# Designing a nanobody against a Bacillales sigma factor

The target is a sigma factor from Bacillales, possibly a single domain of it: MDNDILVKKAQKGDGEAFIQLIRQYELILYRTAKQLGLKDEDIADLLQETVMTAFEKVNTLKKGQYFNTWICRILLNNCYRFMKKNKPLATMDETVLNNLSHQDFLTLELDEALTV

The starting nanobody, numbered sequentially rather than by an antibody scheme: QVQLVESGGGLVQAGGSLRLSCAVSGRTSSIYVVGWFRQAPGKEREFVAGILWRSGRTYVADSAKGRFTISRDNAKNSVYLQMDSLKPEDTALYYCAATAERFLVVPPLPVMYDYWGQGTQVTVSS

Modelled complex:
């Protein structure tokens, strides 16, 4: 699929192109959040925030071929922030704890890296 | 074929409340999301709130969060927008809209919605 073409159209304000991008990835994003052990009610909220962030920031994505990686990173950042607020740190493994401690920096670095 | 009819708009004092209704008729089994949008003079339509028809999950835009509540009455095939703590900036023509296609989230763009009502005017005086 030509994500680069759809991303360029969405960046020019083509709402139908943005719809096609979101529809292609909704199920993938759901499954990604589900694999983290999140409940369906929480996944729905996190997906909603991910789509809103993607809508607001799609203009910052320089290479449309990275849309999948880009939107998945937004989702994972939202999921990790939610988990940090709602789960004791002692129940997370060390890799997850290290990733959570860097989430705010990763959000900024993700935007900058994808604009490079 | 789906029809949407808004009602409940009017003139209200700042700080007051209104409840908008959206009556949904026709093939209601073919809709998946109902949303409220508003359009102030000279501005584009903006998303206000939406509800997933089957699950009842809601999403409210940041500008209305904490002040507006969206709900559904399945028995009446109706969606409501309860608007509290109204401000003059909330003055707009309010539209109810519905999607013909399934979404896992409430879509925030008007182009994603296939059915539209005619709108109901909300005017908030200072």
């Amino acid at each position: 699929m030509d994500n680069d073409i759809l991303v360029k159209k969405a960046q020019k304000g083509d709402g139908e192109a943005f719809i096609q991008l979101i529809r292609q990835y909704e199920l993938i994003l759901y499954r990604t959040a589900k694999q983290l052990g999140l409940k369906d009610e929480d996944i729905a909220d996190l997906l909603q925030e991910t789509v809103m962030t993607a809508f607001e920031k799609v203009n910052t994505l320089k290479k449309g071929q990275y849309f999948n990686t880009w939107i998945c990173r937004i989702l994972l950042n939202n999921c990790y922030r939610f988990m940090k607020k709602n789960k004791p740190l002692a129940t997370m493994d060390e890799t997850v704890l290290n990733n959570l401690s860097h989430q705010d920096f990763l959000t900024l670095e993700l935007d900058e890296a994808l604009t490079v | 074929q789906v029809q949407l009819v808004e009602s409940g708009g009017g003139l209200v004092q700042a700080g007051g409340s209104l409840r908008l209704s959206c009556a949904v008729s026709g093939r209601t089994s073919s809709i998946y999301v109902v949303g409220w949008f508003r359009q102030a003079p000279g501005k584009e339509r903006e998303f206000v709130a939406g509800i997933l028809w089957r699950s009842g999950r809601t999403y409210v835009a940041d500008s209305a969060k904490g002040r507006f509540t969206i709900s559904r009455d399945n028995a009446k095939n109706s969606v409501y927008l309860q608007m509290d703590s109204l401000k003059p900036e909330d003055t707009a023509l309010y539209y109810c809209a519905a999607t013909a296609e399934r979404f896992l989230v409430v879509p925030p763009l008007p182009v994603m919605y296939d059915y539209w009502g005619q709108g109901t005017q909300v005017t908030v005086s200072s």

All structures here are modelled, and every verdict on binding is a prediction from those models, not a measurement.

Trial 1. With alanine in place of the nanobody's Tyr59 and valine in place of Leu104, predicted binding is reduced. Tyr59, in CDR2, lies against the target's Gln48 and Met52, while Leu104, in CDR3, meets its Glu26 and Leu47. The variant cannot be placed reliably. Shortening both side chains may remove too much contact, and the starting design stays.

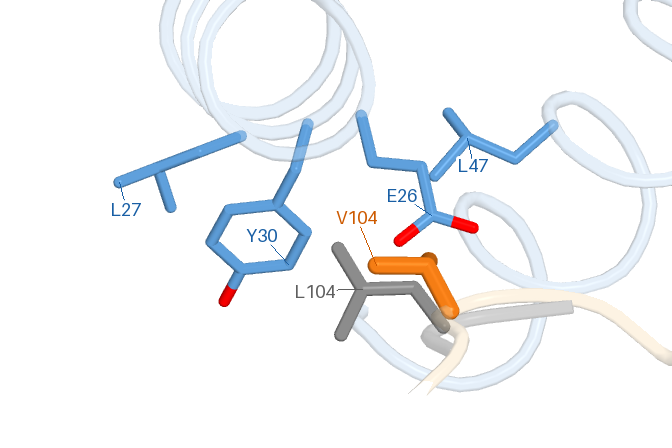
Valine in place of Leu104, overlaid on the earlier pose near Glu26 and Leu47, with the old side chain gray, the new one orange and target residues blue. Each close-up shows one of several predicted models, with close polar atoms joined by dashes; some don't hold up in repeat predictions, and the text doesn't count them.

Trial 2. Isoleucine in place of Phe103 is favored by the calculation. The phenylalanine rests on the target's Ile19, whereas isoleucine meets Ile22. A compact, branched side chain may fit this hydrophobic patch better in the current pose. This becomes the best design so far.

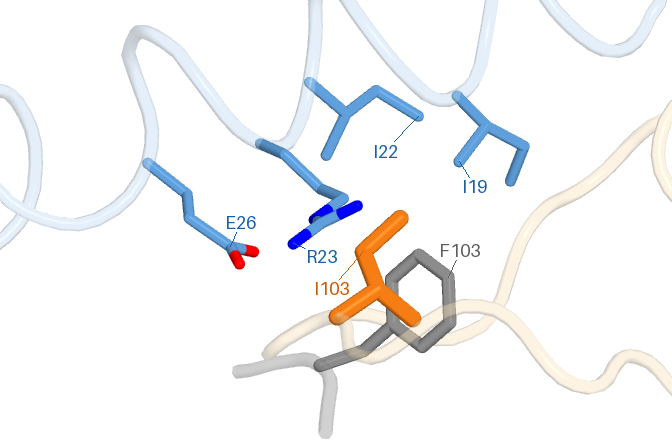
Isoleucine in place of Phe103, with target Ile19 and Ile22.

Trial 3. Threonine in place of Val105 leaves predicted binding unchanged. Valine's packing against the target's Leu47, Gln48 and Val51 gives way to hydrogen bonds with Gln48, and the pose shifts. The polar gain may roughly offset the hydrophobic loss. Valine stays.

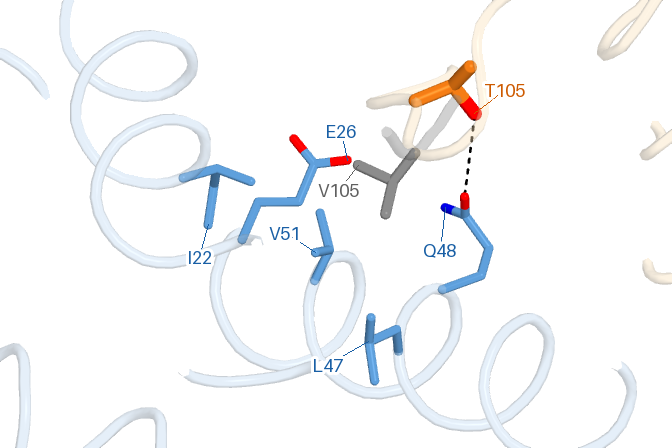
Threonine in place of Val105, with target Leu47, Gln48 and Val51.

Trial 4. Valine in place of Arg57, tryptophan in place of Leu104 and tyrosine in place of Met112 give lower predicted affinity. The original residues touch the target's Ala44, Glu26 and the Phe18/Ile19 pair, respectively. No dependable pose emerges, so crowding by the new rings is only a guess. All three are dropped.

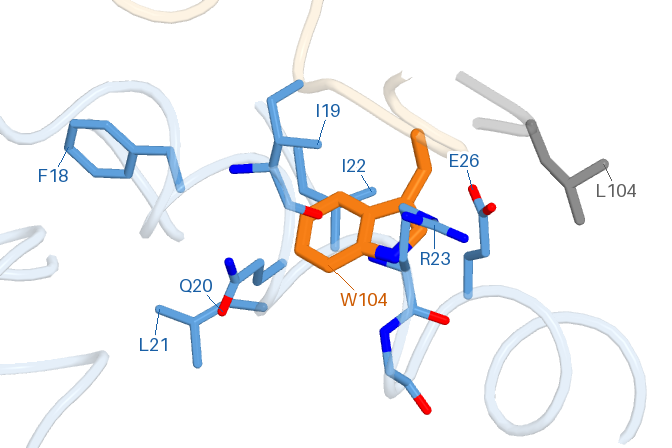
Tryptophan in place of Leu104, overlaid on the earlier pose near target Ile22, Arg23 and Glu26.

Trial 5. Alanine in place of Met112 is disfavored by the calculation. Methionine covers the target's Phe18 and Ile19, while alanine keeps no lasting contact. The shifted pose gives the nanobody's Arg57 a salt bridge to target Glu49, apparently too little compensation. Position 112 seems to need reach, and methionine stays.

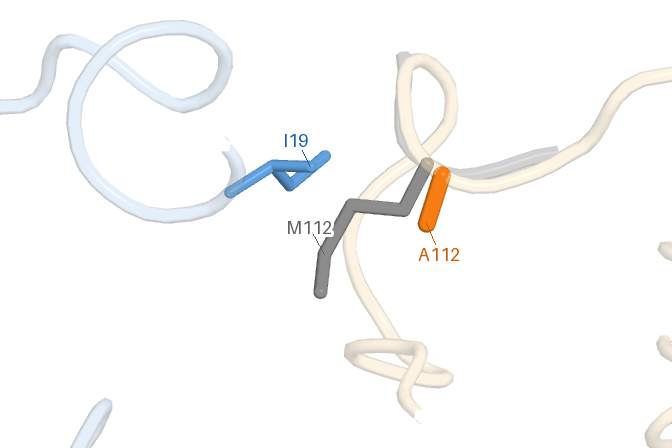
Alanine in place of Met112 near target Ile19, with the old binder overlaid on the new pose.

Trial 6. With leucine in place of Pro108 and valine in place of Leu109, predicted affinity is lower. Position 108 moves from the target's Met52 to Phe55, and position 109 from Phe18 to Gly15. CDR2 gains contacts as the pose shifts, but losing proline's rigidity or leucine's reach could outweigh them. Neither mutation is kept.

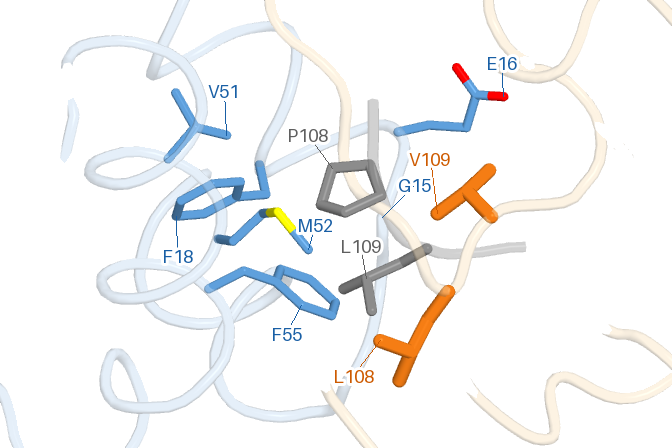
Leucine in place of Pro108 and valine in place of Leu109, with target Gly15, Phe18, Met52 and Phe55.

Trial 7. Valine in place of Ile103 makes no real difference to predicted binding. It loses the target's Ile22 and only grazes Gln48. In the shifted pose, the nanobody's Leu52 reaches target Gln48 and its Arg54 pairs with target Asp42, which may compensate. Isoleucine is retained.

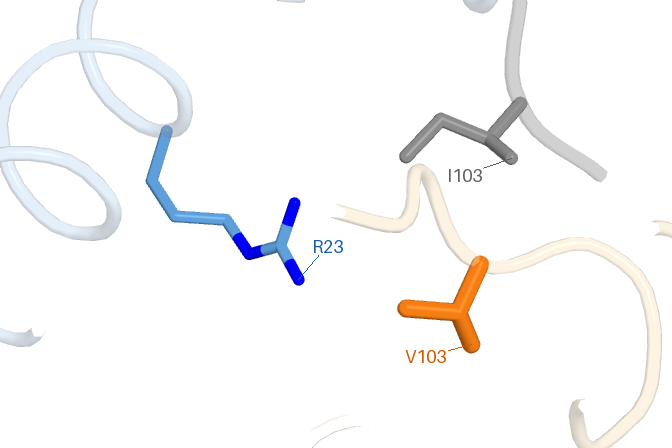
Valine in place of Ile103 near target Arg23, with the old binder overlaid on the new pose.

Trial 8. For isoleucine in place of Leu104, predicted binding is unchanged. The backbone hydrogen bond to the target's Glu26 disappears as the pose shifts, while packing extends from Glu26 to Leu47 and Val51. That looks like an even trade, and leucine stays.

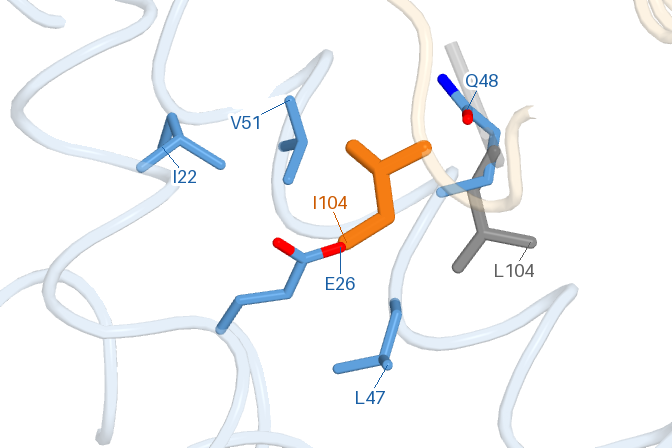
Isoleucine in place of Leu104 near target Glu26, Leu47 and Val51, with the old binder overlaid on the new pose.

Trial 9. Arginine in place of Tyr59 and isoleucine in place of Met112 sharply reduce predicted binding. Tyrosine sits on the target's Gln48 and Met52, and methionine on its Phe18 and Ile19. Two separate hydrophobic contacts are altered at once, and without a credible pose neither mutation can be singled out. Both are discarded.

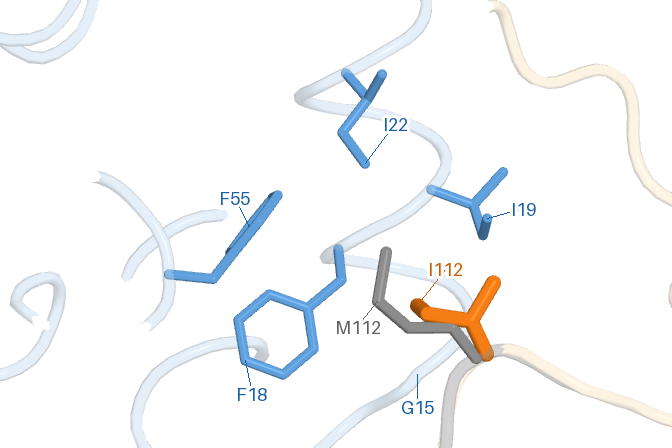
Isoleucine in place of Met112, overlaid on the earlier pose near target Phe18 and Ile19.

Trial 10. With asparagine in place of Tyr32, serine in place of Leu104 and glutamate in place of Val111, predicted binding is improved. Serine keeps the backbone hydrogen bond to the target's Glu26 and replaces packing there with a further hydrogen bond, a natural match of hydroxyl and carboxylate. Position 32, in CDR1, makes no stable contact either way. Glu111 merely brushes the target's Gly13 and Gly15, where valine packs against Gly15 and Phe18. The credit cannot be divided, and all three enter the best design so far.

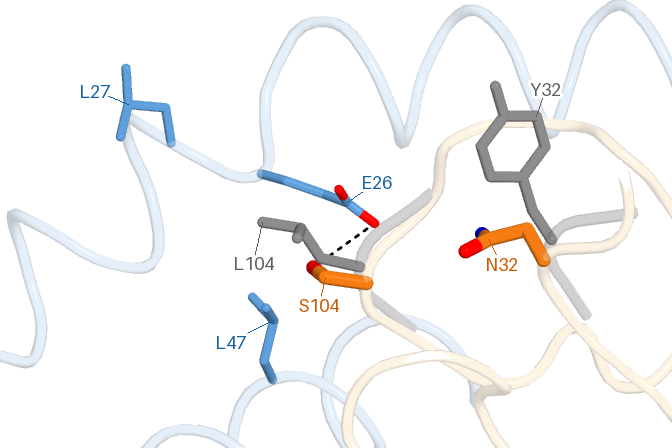
Serine in place of Leu104 and asparagine in place of Tyr32, with target Glu26, Leu27 and Leu47.

Trial 11. The calculation disfavors serine in place of Arg57, valine in place of Thr99 and isoleucine in place of Pro107. Arginine's salt bridge to the target's Asp45 becomes a hydrogen bond, and its contact with Ala44 goes. Position 99 stays off the interface. Ile107 adds target Phe18 to its Ile19 contact, but the nanobody's Met112 loses Phe18. Losing the charge pair may matter, and nothing is kept.

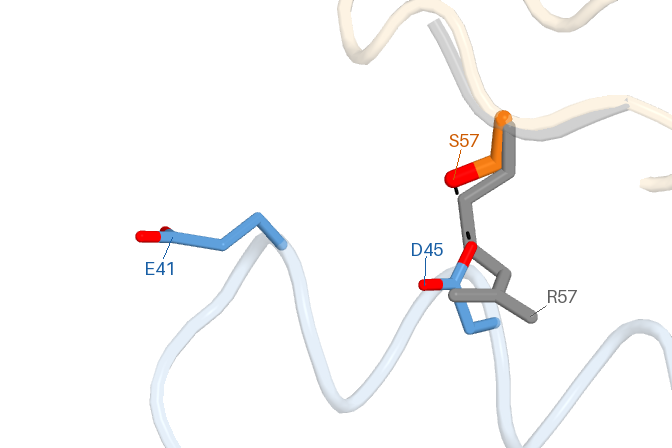
Serine in place of Arg57 near target Glu41 and Asp45, with the old binder overlaid on the new pose.

Trial 12. Glutamine in place of Arg102, phenylalanine in place of Leu109 and tyrosine in place of Met112 lower predicted affinity. Position 102 hardly touches the target's Arg23 either way. In a shifted pose, Phe109 spreads from the target's Phe55 onto Gly15 and Ile19, while Tyr112 gives up Gly15 and Phe18, holding only Ile19. The rings may compete for one patch. The set is dropped.

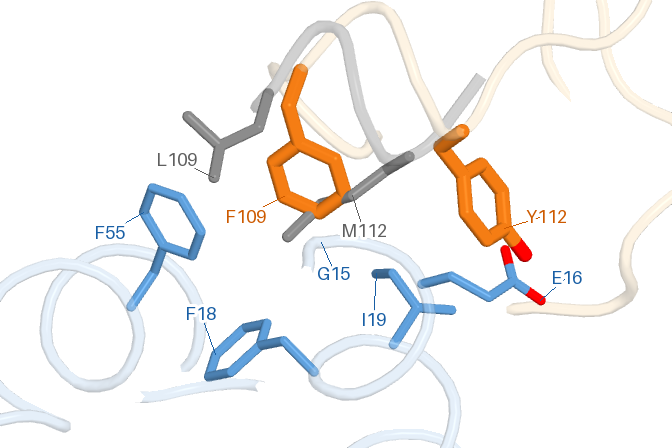
Phenylalanine in place of Leu109 and tyrosine in place of Met112, with target Gly15, Phe18, Ile19 and Phe55.

Trial 13. With valine in place of Tyr59, valine in place of Ile103 and threonine in place of Ser104, predicted affinity is much lower. The original residues engage the target's Gln48/Met52, Ile19/Ile22 and Glu26, respectively, and the variant finds no reliable pose. Val103 was tolerated earlier, so suspicion leans toward the other two. None is kept.

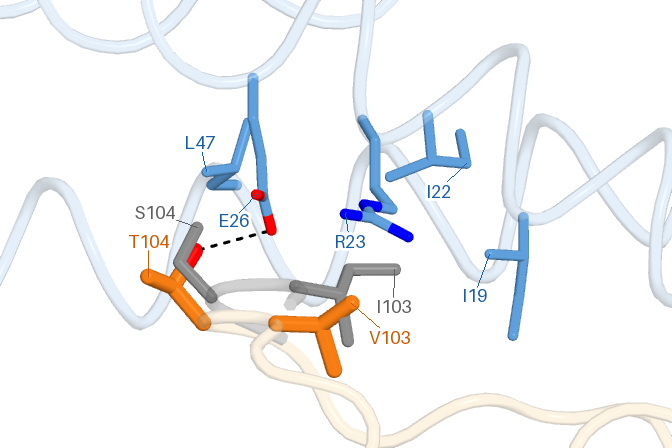
Valine in place of Ile103 and threonine in place of Ser104, with target Ile19, Ile22 and Glu26.

Trial 14. Phenylalanine in place of Ile103, leucine in place of Ser104 and glutamate in place of Met112 greatly improve predicted binding. The pose shifts, and the two restored residues find new partners. Phe103 lies on the target's Tyr30 and Leu47, while Leu104 gives up hydrogen bonding to nestle among its Ile22, Glu26, Leu47, Gln48 and Val51. Glu112 leaves the target's Gly15 and Phe18, keeps Ile19 and forms a salt bridge with Arg23. That charge pair may support a pose that buries leucine better, though no mutation is isolated. This is now the best design so far.

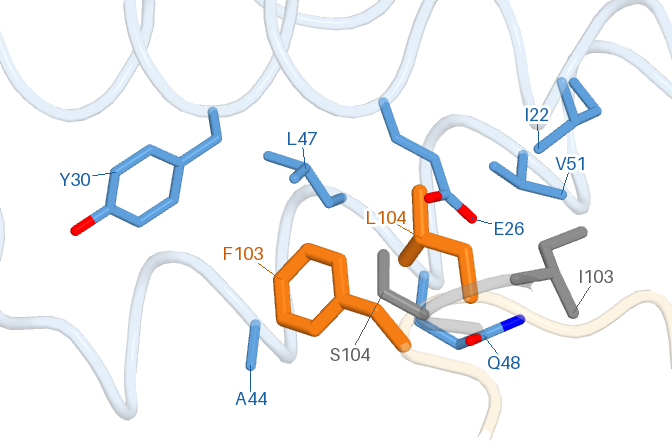
Phenylalanine in place of Ile103 and leucine in place of Ser104, with target Ile22, Tyr30, Leu47 and Val51.

Trial 15. Serine in place of Leu104, isoleucine in place of Pro107 and alanine in place of Glu112 are strongly disfavored by the calculation. Serine hydrogen-bonds to the target's Glu26 but loses Ile22, and alanine forfeits the salt bridge to its Arg23. Ile107 sits more firmly than proline on target Gln48 and Met52, apparently without making up the loss. All are dropped.

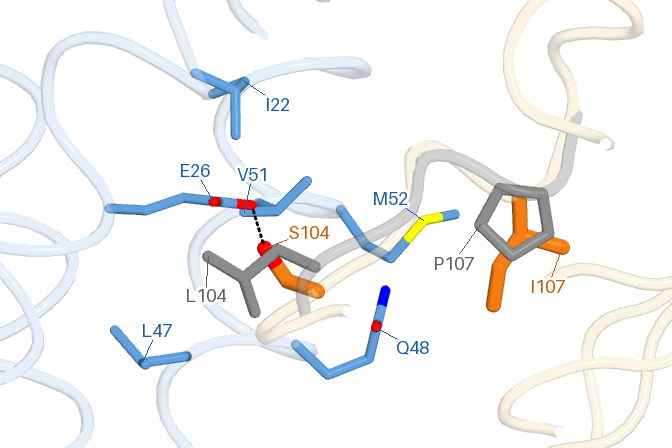
Serine in place of Leu104 and isoleucine in place of Pro107, with target Ile22, Glu26, Gln48 and Met52.

Trial 16. With isoleucine in place of Phe103, serine in place of Leu104 and isoleucine in place of Pro107, predicted binding falls steeply. No trustworthy pose remains. Ile103 and Ser104 belonged to earlier improvements, but here they replace side chains grouped around the target's Leu47, so their value probably depends on the pose. The best design so far stands.

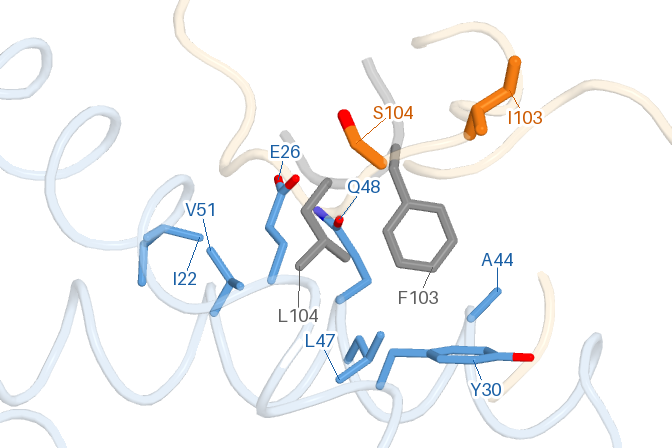
Isoleucine in place of Phe103 and serine in place of Leu104, with target Tyr30, Leu47 and Val51.

Trial 17. Phenylalanine in place of Arg102, phenylalanine in place of Pro107 and isoleucine in place of Leu109 give far lower predicted affinity. Arg102 lies against the target's like-charged Arg23, Pro107 skims its Gln48 and Met52, and Leu109 spans its Gly15, Phe18, Ile19 and Phe55. The variant cannot be positioned with confidence, leaving the cause unclear. None carries forward.

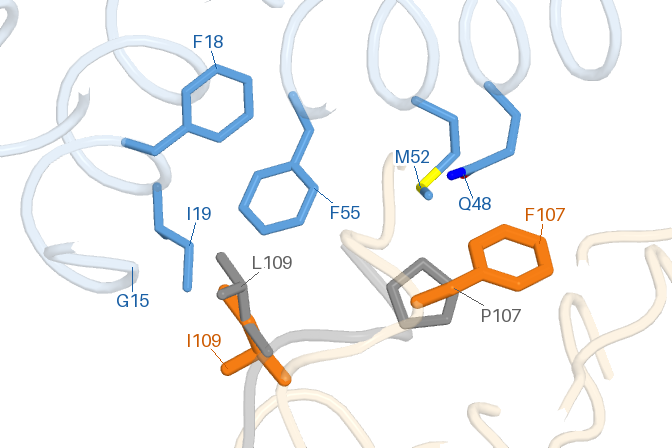
Phenylalanine in place of Pro107 and isoleucine in place of Leu109, with target Phe18, Ile19, Met52 and Phe55.

Trial 18. With tryptophan in place of Phe103 and isoleucine in place of Pro107, predicted affinity is higher. Tryptophan keeps the target's Leu47 but loses Tyr30, and isoleucine turns a glancing touch on Met52 into packing. The nanobody's Ser55 gains a hydrogen bond to target Asp45, and its Arg102 a salt bridge to target Glu26. These polar gains may contribute, but neither mutation is tested alone. Both are kept.

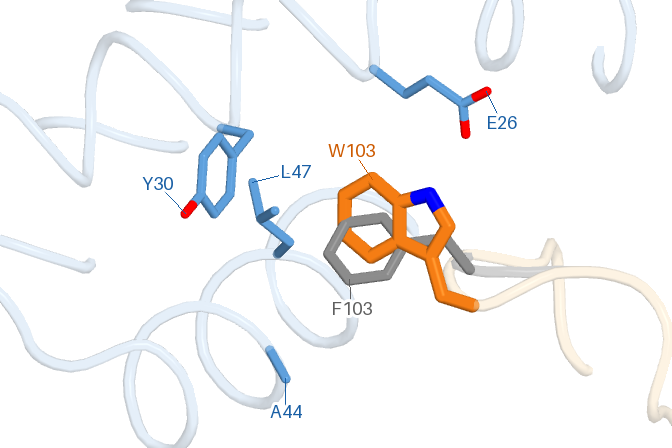
Tryptophan in place of Phe103, with target Tyr30 and Leu47.

The best design overall carries Asn32, Trp103, Ile107, Glu111 and Glu112. Its modelled interface is confident, and its predicted binding is far better than at the start.

Its sequence: QVQLVESGGGLVQAGGSLRLSCAVSGRTSSINVVGWFRQAPGKEREFVAGILWRSGRTYVADSAKGRFTISRDNAKNSVYLQMDSLKPEDTALYYCAATAERWLVVIPLPEEYDYWGQGTQVTVSS

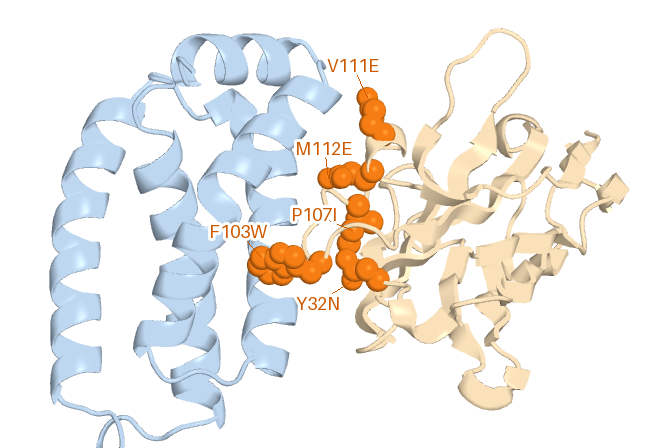
The final complex, with the target pale blue, the nanobody pale orange and side chains that differ from the start as orange spheres.

Against this target, the predictions favor a hydrophobic CDR3 flanked by complementary charges. In the final pose, that means an aromatic residue at 103 on the target's Leu47 and leucine at 104 between its Ile22 and Val51. The nanobody's Val106, Ile107, Pro108 and Leu109 together cover the target's Phe18, Ile19, Met52 and Phe55, while the backbone at 105 hydrogen-bonds to its Gln48.

Around that core, the models favor Glu112 opposite target Arg23 and Arg102 opposite target Glu26. In CDR2, Arg54 and Arg57 pair with the target's acidic Asp45 and Glu49, and Tyr59 rests on its Met52.

The calculations argue against alanine at 112 and against small polar side chains at 104 once that position is buried. Every variant replacing Arg57, Tyr59 or Leu109 is also disfavored, though always alongside other mutations. Finally, avoid assuming that a mutation keeps its value once the pose changes.